# Design review: a nanobody against human putative ankyrin repeat domain-containing protein 20A5

The starting design is a 119-residue nanobody that sits against helices and loops near the C-terminal end of the target sequence, taken from human putative ankyrin repeat domain-containing protein 20A5. All structures and outcomes here are computed predictions, not laboratory measurements.

Target sequence: MKLFGFRSRRGQTVLGSIDHLYTGSGYRIRYSELQKIHKAAVKGDAAEMERCLARRSGDLDALDKQHRTALHLACASGHVKVVTLLVNRKCQIDIYDKENRTPLIQAVHCQEEACAVILLEHGANPNLKDIYGNTALHYAVYSESTSLAEKLLFHGENIEALDKV

Starting design: ELQLVESGGGLVQAGGSLTVSCAASGFTISGVAMGWSRQAPGKERELVAAITEDDATVYADTVKGRFTISRDNAKNTLYLQMNSLKPEDTAMYYCAKWTVRGYRYYAYWGQGTQVTVSG

Residues are numbered sequentially along each chain, not by an antibody scheme.

The binder's CDR3 lays Trp98 against target Leu153 and Phe154, and Tyr105 against target Pro126, Leu137 and Leu153, while its Val100 and Tyr103 meet the target loop carrying Asn125 and Asn127. In CDR2, Thr52 and Val58 both rest on target Val141. The framework also takes part: Leu47 contacts target Ala149 and Glu150, Lys64 forms a salt bridge with target Glu144, and Trp109 meets target Phe154 and Glu157.

## Round 1: Ala56→Gly

Ala56 in CDR2 only grazes target Val141 and Tyr142, and glycine removes its methyl group. The variant is predicted to bind about as well as the starting design, and the substitution is not kept.

Gly56 still brushes Val141. New contacts form with target Thr146 and Leu137, while the Glu144 salt bridge and CDR3 hydrogen bonds to the target backbone are lost. These changes may roughly cancel.

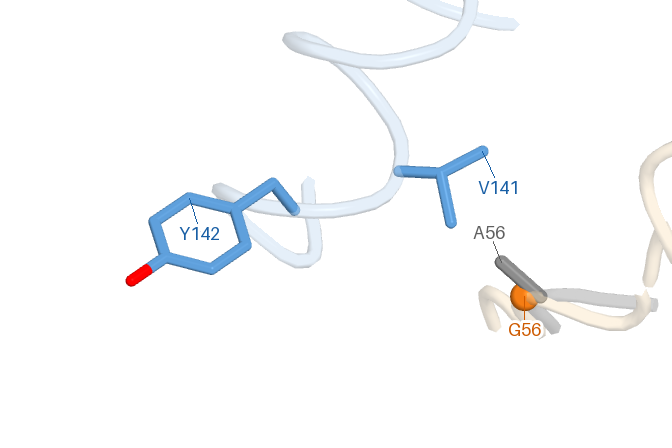
Ala56→Gly beside target Val141 and Tyr142, with the old side chain in gray, the new residue in orange and target residues in blue. In every panel, a dashed line is a polar contact in that particular model; a bond that most other predictions lack is treated as absent in the text.

## Round 2: Val58→His

Val58 in CDR2 nestles among target Val141, Glu144, Ser145 and Thr146. With histidine there, the design is a far poorer predicted binder, and valine stays.

The variant cannot be placed on the target with confidence, so its contacts are uncertain. A larger, more polar ring plausibly does not fit a space that suits a compact branched side chain.

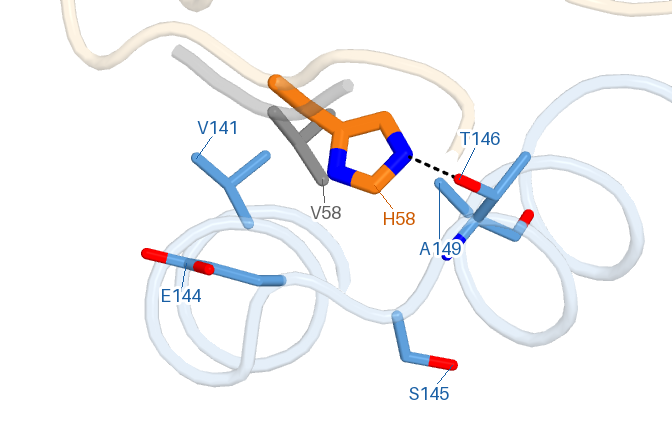
Val58→His with target Val141, Glu144, Ser145, Thr146 and Ala149.

## Round 3: Arg104→Val

Arg104 in CDR3 lies along target His155, Gly156 and Ile159. Exchanging it for a short, uncharged valine gives what is expected to be a weaker binder, so arginine is retained.

Val104 touches the same target residues, and binder Thr52 even gains contact with target Leu137 and His138. The contacts do not explain the decline, though lost charge or altered loop shape could contribute.

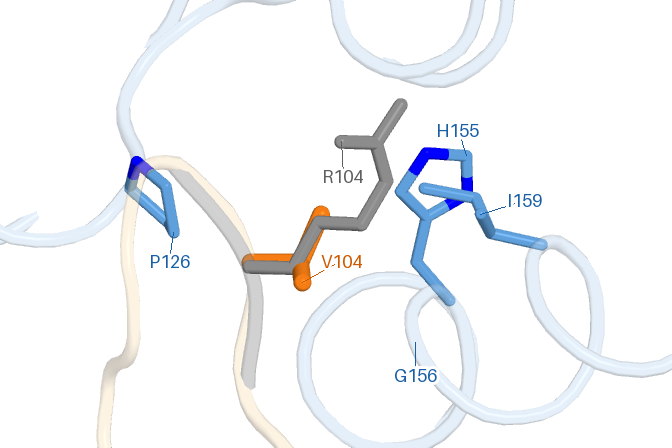
Arg104→Val with target Pro126, His155, Gly156 and Ile159.

## Round 4: Val100→Asp

Val100 in CDR3 rests against target Asn127, and aspartate brings a negative charge to that spot. The result is a poorer predicted binder than the starting design, which remains the best design so far.

Asp100 still touches Asn127. The binder gains contacts with target Thr146 and Phe154, but its Trp98 and Tyr105 lose hydrogen bonds to the target backbone, and the Glu144 salt bridge opens. A carboxylate may be costly to shield from water here, with no new bond of its own to compensate.

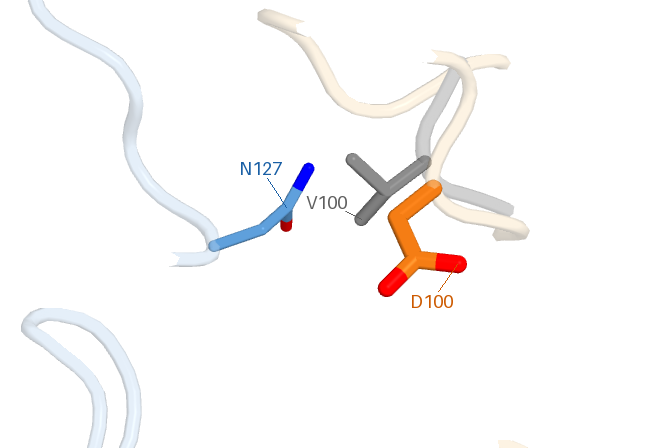
Val100→Asp next to target Asn127.

## Round 5: Tyr103→Asn

Tyr103 in CDR3 leans on target Asn125. Replacing its aromatic ring with a small amide makes a better predicted binder, and this becomes the best design so far.

Asn103 keeps the Asn125 contact and adds a hydrogen bond to the backbone of target Gly123. This target loop seems to favor a side chain that can donate a hydrogen bond at short reach.

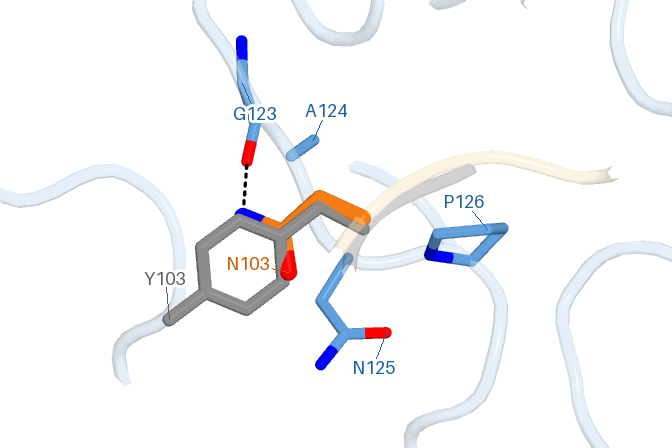
Tyr103→Asn with target Gly123, Ala124, Asn125 and Pro126.

## Round 6: Val100→Pro

With Asn103 in place, proline replaces binder Val100, the neighbor of target Asn127. This design is expected to be a stronger binder, and both substitutions are carried forward.

Pro100 touches Asn127 as valine did, but the surrounding loop changes. The backbone of binder Gly102 now hydrogen-bonds to target Asn125 and Asn127. Binder Arg104 adds a backbone hydrogen bond to Asn127 and loses contact with target His155. Proline restricts backbone rotation, so it probably holds CDR3 in a shape that presents its main chain to the target asparagines.

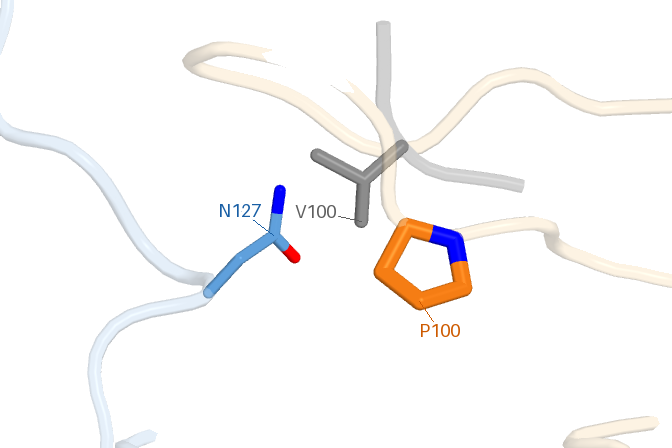
Val100→Pro next to target Asn127.

## Round 7: Asn103→His

In the best design so far, binder Asn103 hydrogen-bonds to target Asn125 as well as to the Gly123 backbone. Histidine leaves predicted binding about level, and asparagine stays.

His103 keeps the Gly123 bond and touches Asn125 without a hydrogen bond. Binder Gly102 also loses its bond to Asn125, while binder Arg104 gains a salt bridge with target Glu160. Histidine can donate a hydrogen bond too, which may be why it serves about as well.

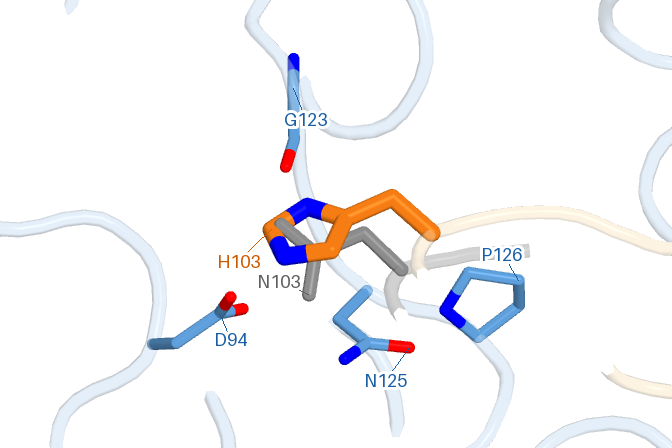
Asn103→His with target Asp94, Gly123, Asn125 and Pro126.

## Round 8: Thr52→Tyr

Thr52 in CDR2 touches target Val141, and tyrosine puts a large aromatic ring in its place. The variant is expected to be a much weaker binder and is set aside.

No reliable bound arrangement emerges. The likely reason is that the long, rigid side chain cannot be accommodated against the target helix carrying Val141.

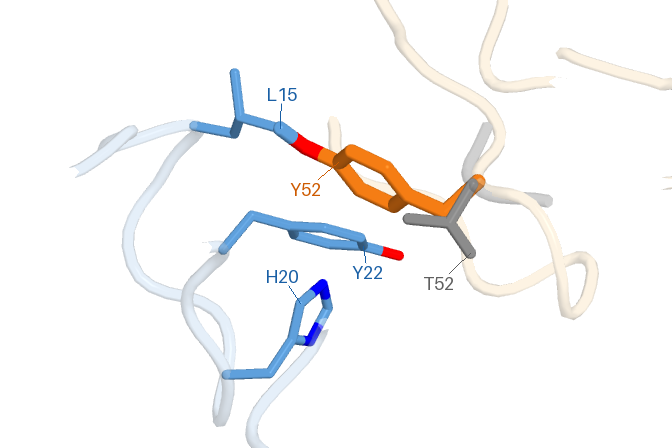
Thr52→Tyr, with the previous binder overlaid on the variant's pose and target Leu15, His20 and Tyr22 drawn.

## Round 9: Pro100→Ser

Binder Pro100 sits against target Asn127, and serine trades its ring for a small hydroxyl-bearing side chain. This yields a far poorer predicted binder, so proline is kept.

Ser100 keeps the contact and even hydrogen-bonds to Asn127. Elsewhere, contacts around target Gly156 and Glu157 rearrange, and the Glu144 salt bridge is lost. Together with the aspartate result, this suggests that a nonpolar, shape-restricting residue matters more here than a polar partner for Asn127.

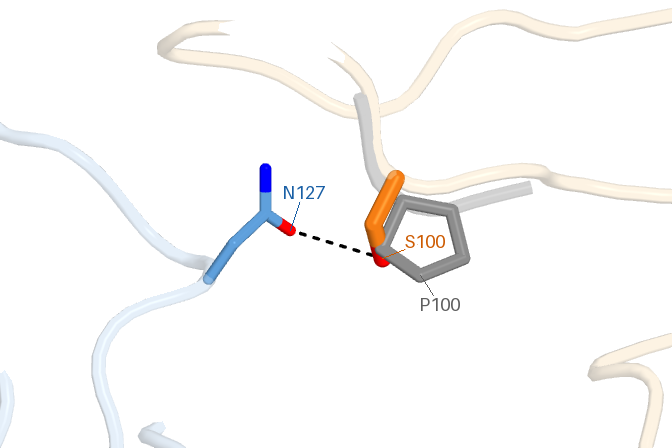
Pro100→Ser next to target Asn127.

## Round 10: Tyr105→Gln

Tyr105 in CDR3 covers a hydrophobic patch formed by target Pro126, Leu137 and Leu153. With glutamine instead, the design is expected to be a far weaker binder, and tyrosine remains.

Gln105 hydrogen-bonds to target Asn127 but leaves the patch, and binder Arg104 loses its hold on target Gly156. New contacts with target Glu157 and Glu160 apparently cannot make up for the nonpolar surface that the ring buried.

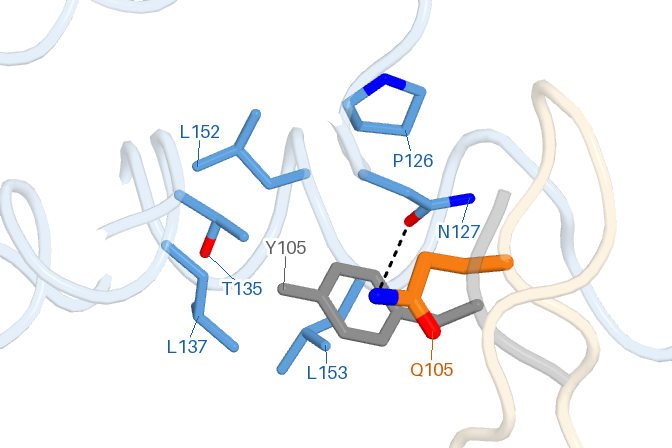
Tyr105→Gln with target Pro126, Asn127, Thr135, Leu137, Leu152 and Leu153.

## Round 11: Thr52→Met

Methionine, long and flexible, replaces binder Thr52 beside target Val141. The variant is neither a better nor a poorer predicted binder to any clear degree, and it is not adopted.

Met52 reaches target Leu137 and His138 as well as Val141, and the backbones of binder Tyr59 and Ala60 bond to target Thr146. However, the Glu144 salt bridge is lost, and CDR3 gives up contacts with target Asn125 and Gly156. Those losses, or the cost of ordering a flexible side chain, may offset the wider packing.

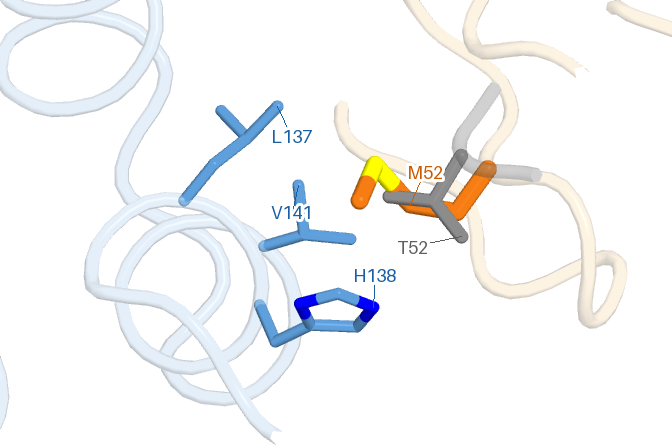
Thr52→Met with target Leu137, His138 and Val141.

## Round 12: Asn103→Asp

Binder Asn103 hydrogen-bonds to target Gly123 and Asn125, and aspartate has nearly the same shape with a negative charge. The substitution produces a poorer predicted binder and is dropped.

Asp103 still touches Asn125 but makes neither bond, and binder Arg104 loses its hydrogen bond to the backbone of target Gly156. Unlike asparagine and histidine, a charged aspartate side chain cannot donate to a backbone carbonyl, which probably accounts for the difference.

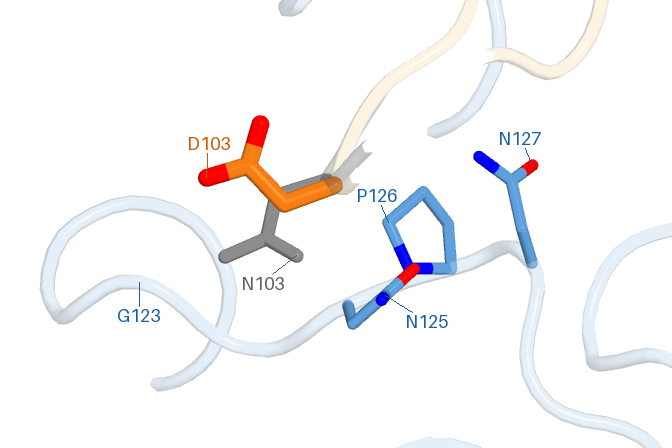
Asn103→Asp with target Gly123, Asn125, Pro126 and Asn127.

## Round 13: Ala56→Gly

Binder Ala56, still in light contact with target Val141 and Tyr142, becomes glycine again, now alongside Pro100 and Asn103. The design is expected to be a weaker binder than the best design so far, so alanine stays.

Gly56 skims only Val141. Some contacts appear, including ones with target Leu137 and His138, but binder Arg104 and Trp109 lose hydrogen bonds to target Gly156 and Glu157. The local change matches round 1, where the effect was neutral, so it does not explain this outcome. The effect of a looser CDR2 may depend on how CDR3 is seated.

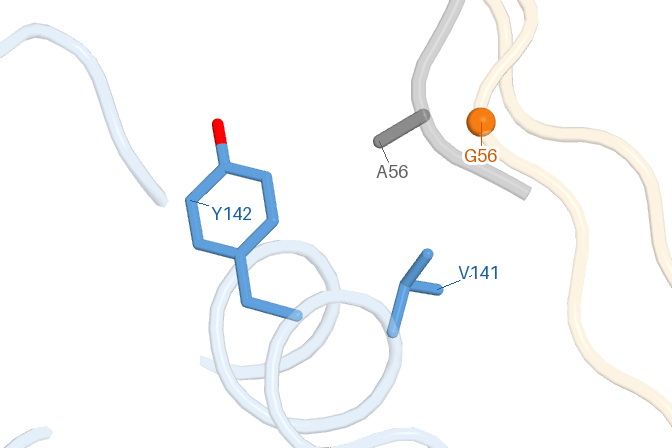
Ala56→Gly beside target Val141 and Tyr142.

## Round 14: Arg101→Glu

Arg101 in CDR3 makes only glancing contact with target Asn127, and glutamate reverses its charge. Predicted binding is essentially unchanged, and arginine is retained.

Glu101 is just as peripheral, and binder Lys64 gains a hydrogen bond to the backbone of target Glu144. Tolerance of a charge reversal suggests that this side chain contributes little to the interface.

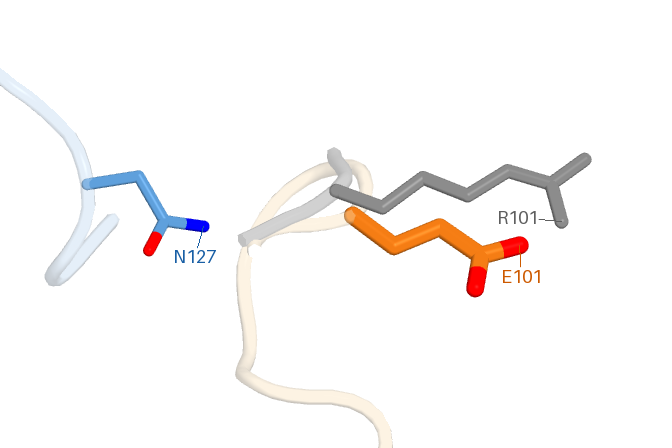
Arg101→Glu near target Asn127.

## Round 15: Thr52→Leu

Leucine, branched and nonpolar, takes the place of binder Thr52 against target Val141. The variant is a better predicted binder, and the substitution is kept.

Leu52 contacts target Leu137, His138 and Val141. Binder Leu47 now touches target Thr146, which also hydrogen-bonds to the backbones of binder Tyr59 and Ala60. Methionine made the same gains, but leucine makes them without the accompanying losses. It seems large enough to fill the space, while being less flexible than methionine and less bulky than tyrosine.

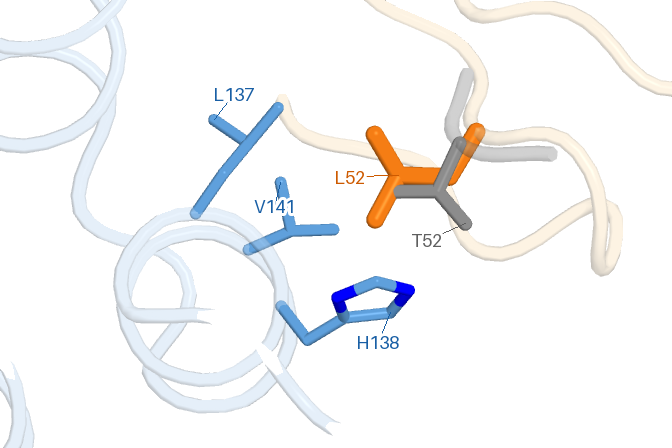
Thr52→Leu with target Leu137, His138 and Val141.

## The resulting design: Thr52→Leu/Val100→Pro/Tyr103→Asn

The best design overall carries Thr52→Leu/Val100→Pro/Tyr103→Asn. It is a far better predicted binder than the starting design, and its interface is modelled with confidence.

Final design: ELQLVESGGGLVQAGGSLTVSCAASGFTISGVAMGWSRQAPGKERELVAAILEDDATVYADTVKGRFTISRDNAKNTLYLQMNSLKPEDTAMYYCAKWTPRGNRYYAYWGQGTQVTVSG

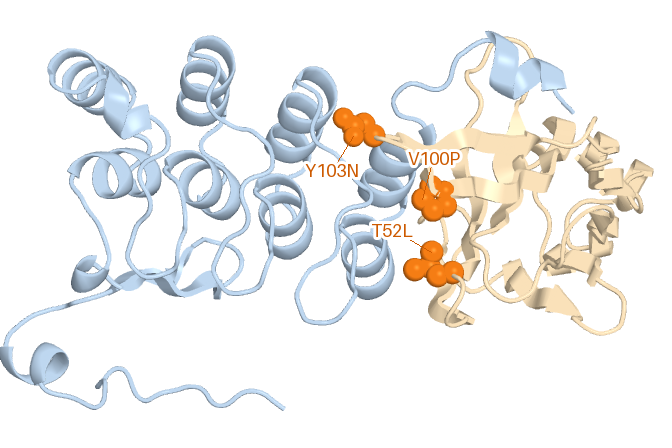
The final complex, with the target in pale blue, the binder in pale orange and the side chains from Thr52→Leu/Val100→Pro/Tyr103→Asn as orange spheres.

## What this target wants from a binder

The predictions favor well-fitted nonpolar cover over target Pro126, Leu137, Val141 and Leu153. On the binder, that means an aromatic ring at 105, a compact valine at 58 and a medium-sized aliphatic side chain at 52, where leucine does best. Binder Leu47, Trp98 and Trp109 also line the interface, but their importance is untested.

Along the target loop from Gly123 to Asn127, the predictions favor hydrogen bonds from a well-shaped CDR3. Proline at binder position 100 appears to set that shape, and a compact donor at 103, asparagine or histidine, reaches the target backbone. Arginine is preferred to valine at binder position 104, while 101 accepts either charge.

The predictions argue against histidine at binder position 58, tyrosine at 52, serine at 100 and glutamine at 105 most strongly. Aspartate at 100 or 103 is also unfavorable, and glycine at 56 is neutral at best. An added hydrogen bond is not enough to justify a substitution: Ser100 and Gln105 each gain one to target Asn127, yet both give far poorer predicted binders, probably because they sacrifice loop shape or hydrophobic cover.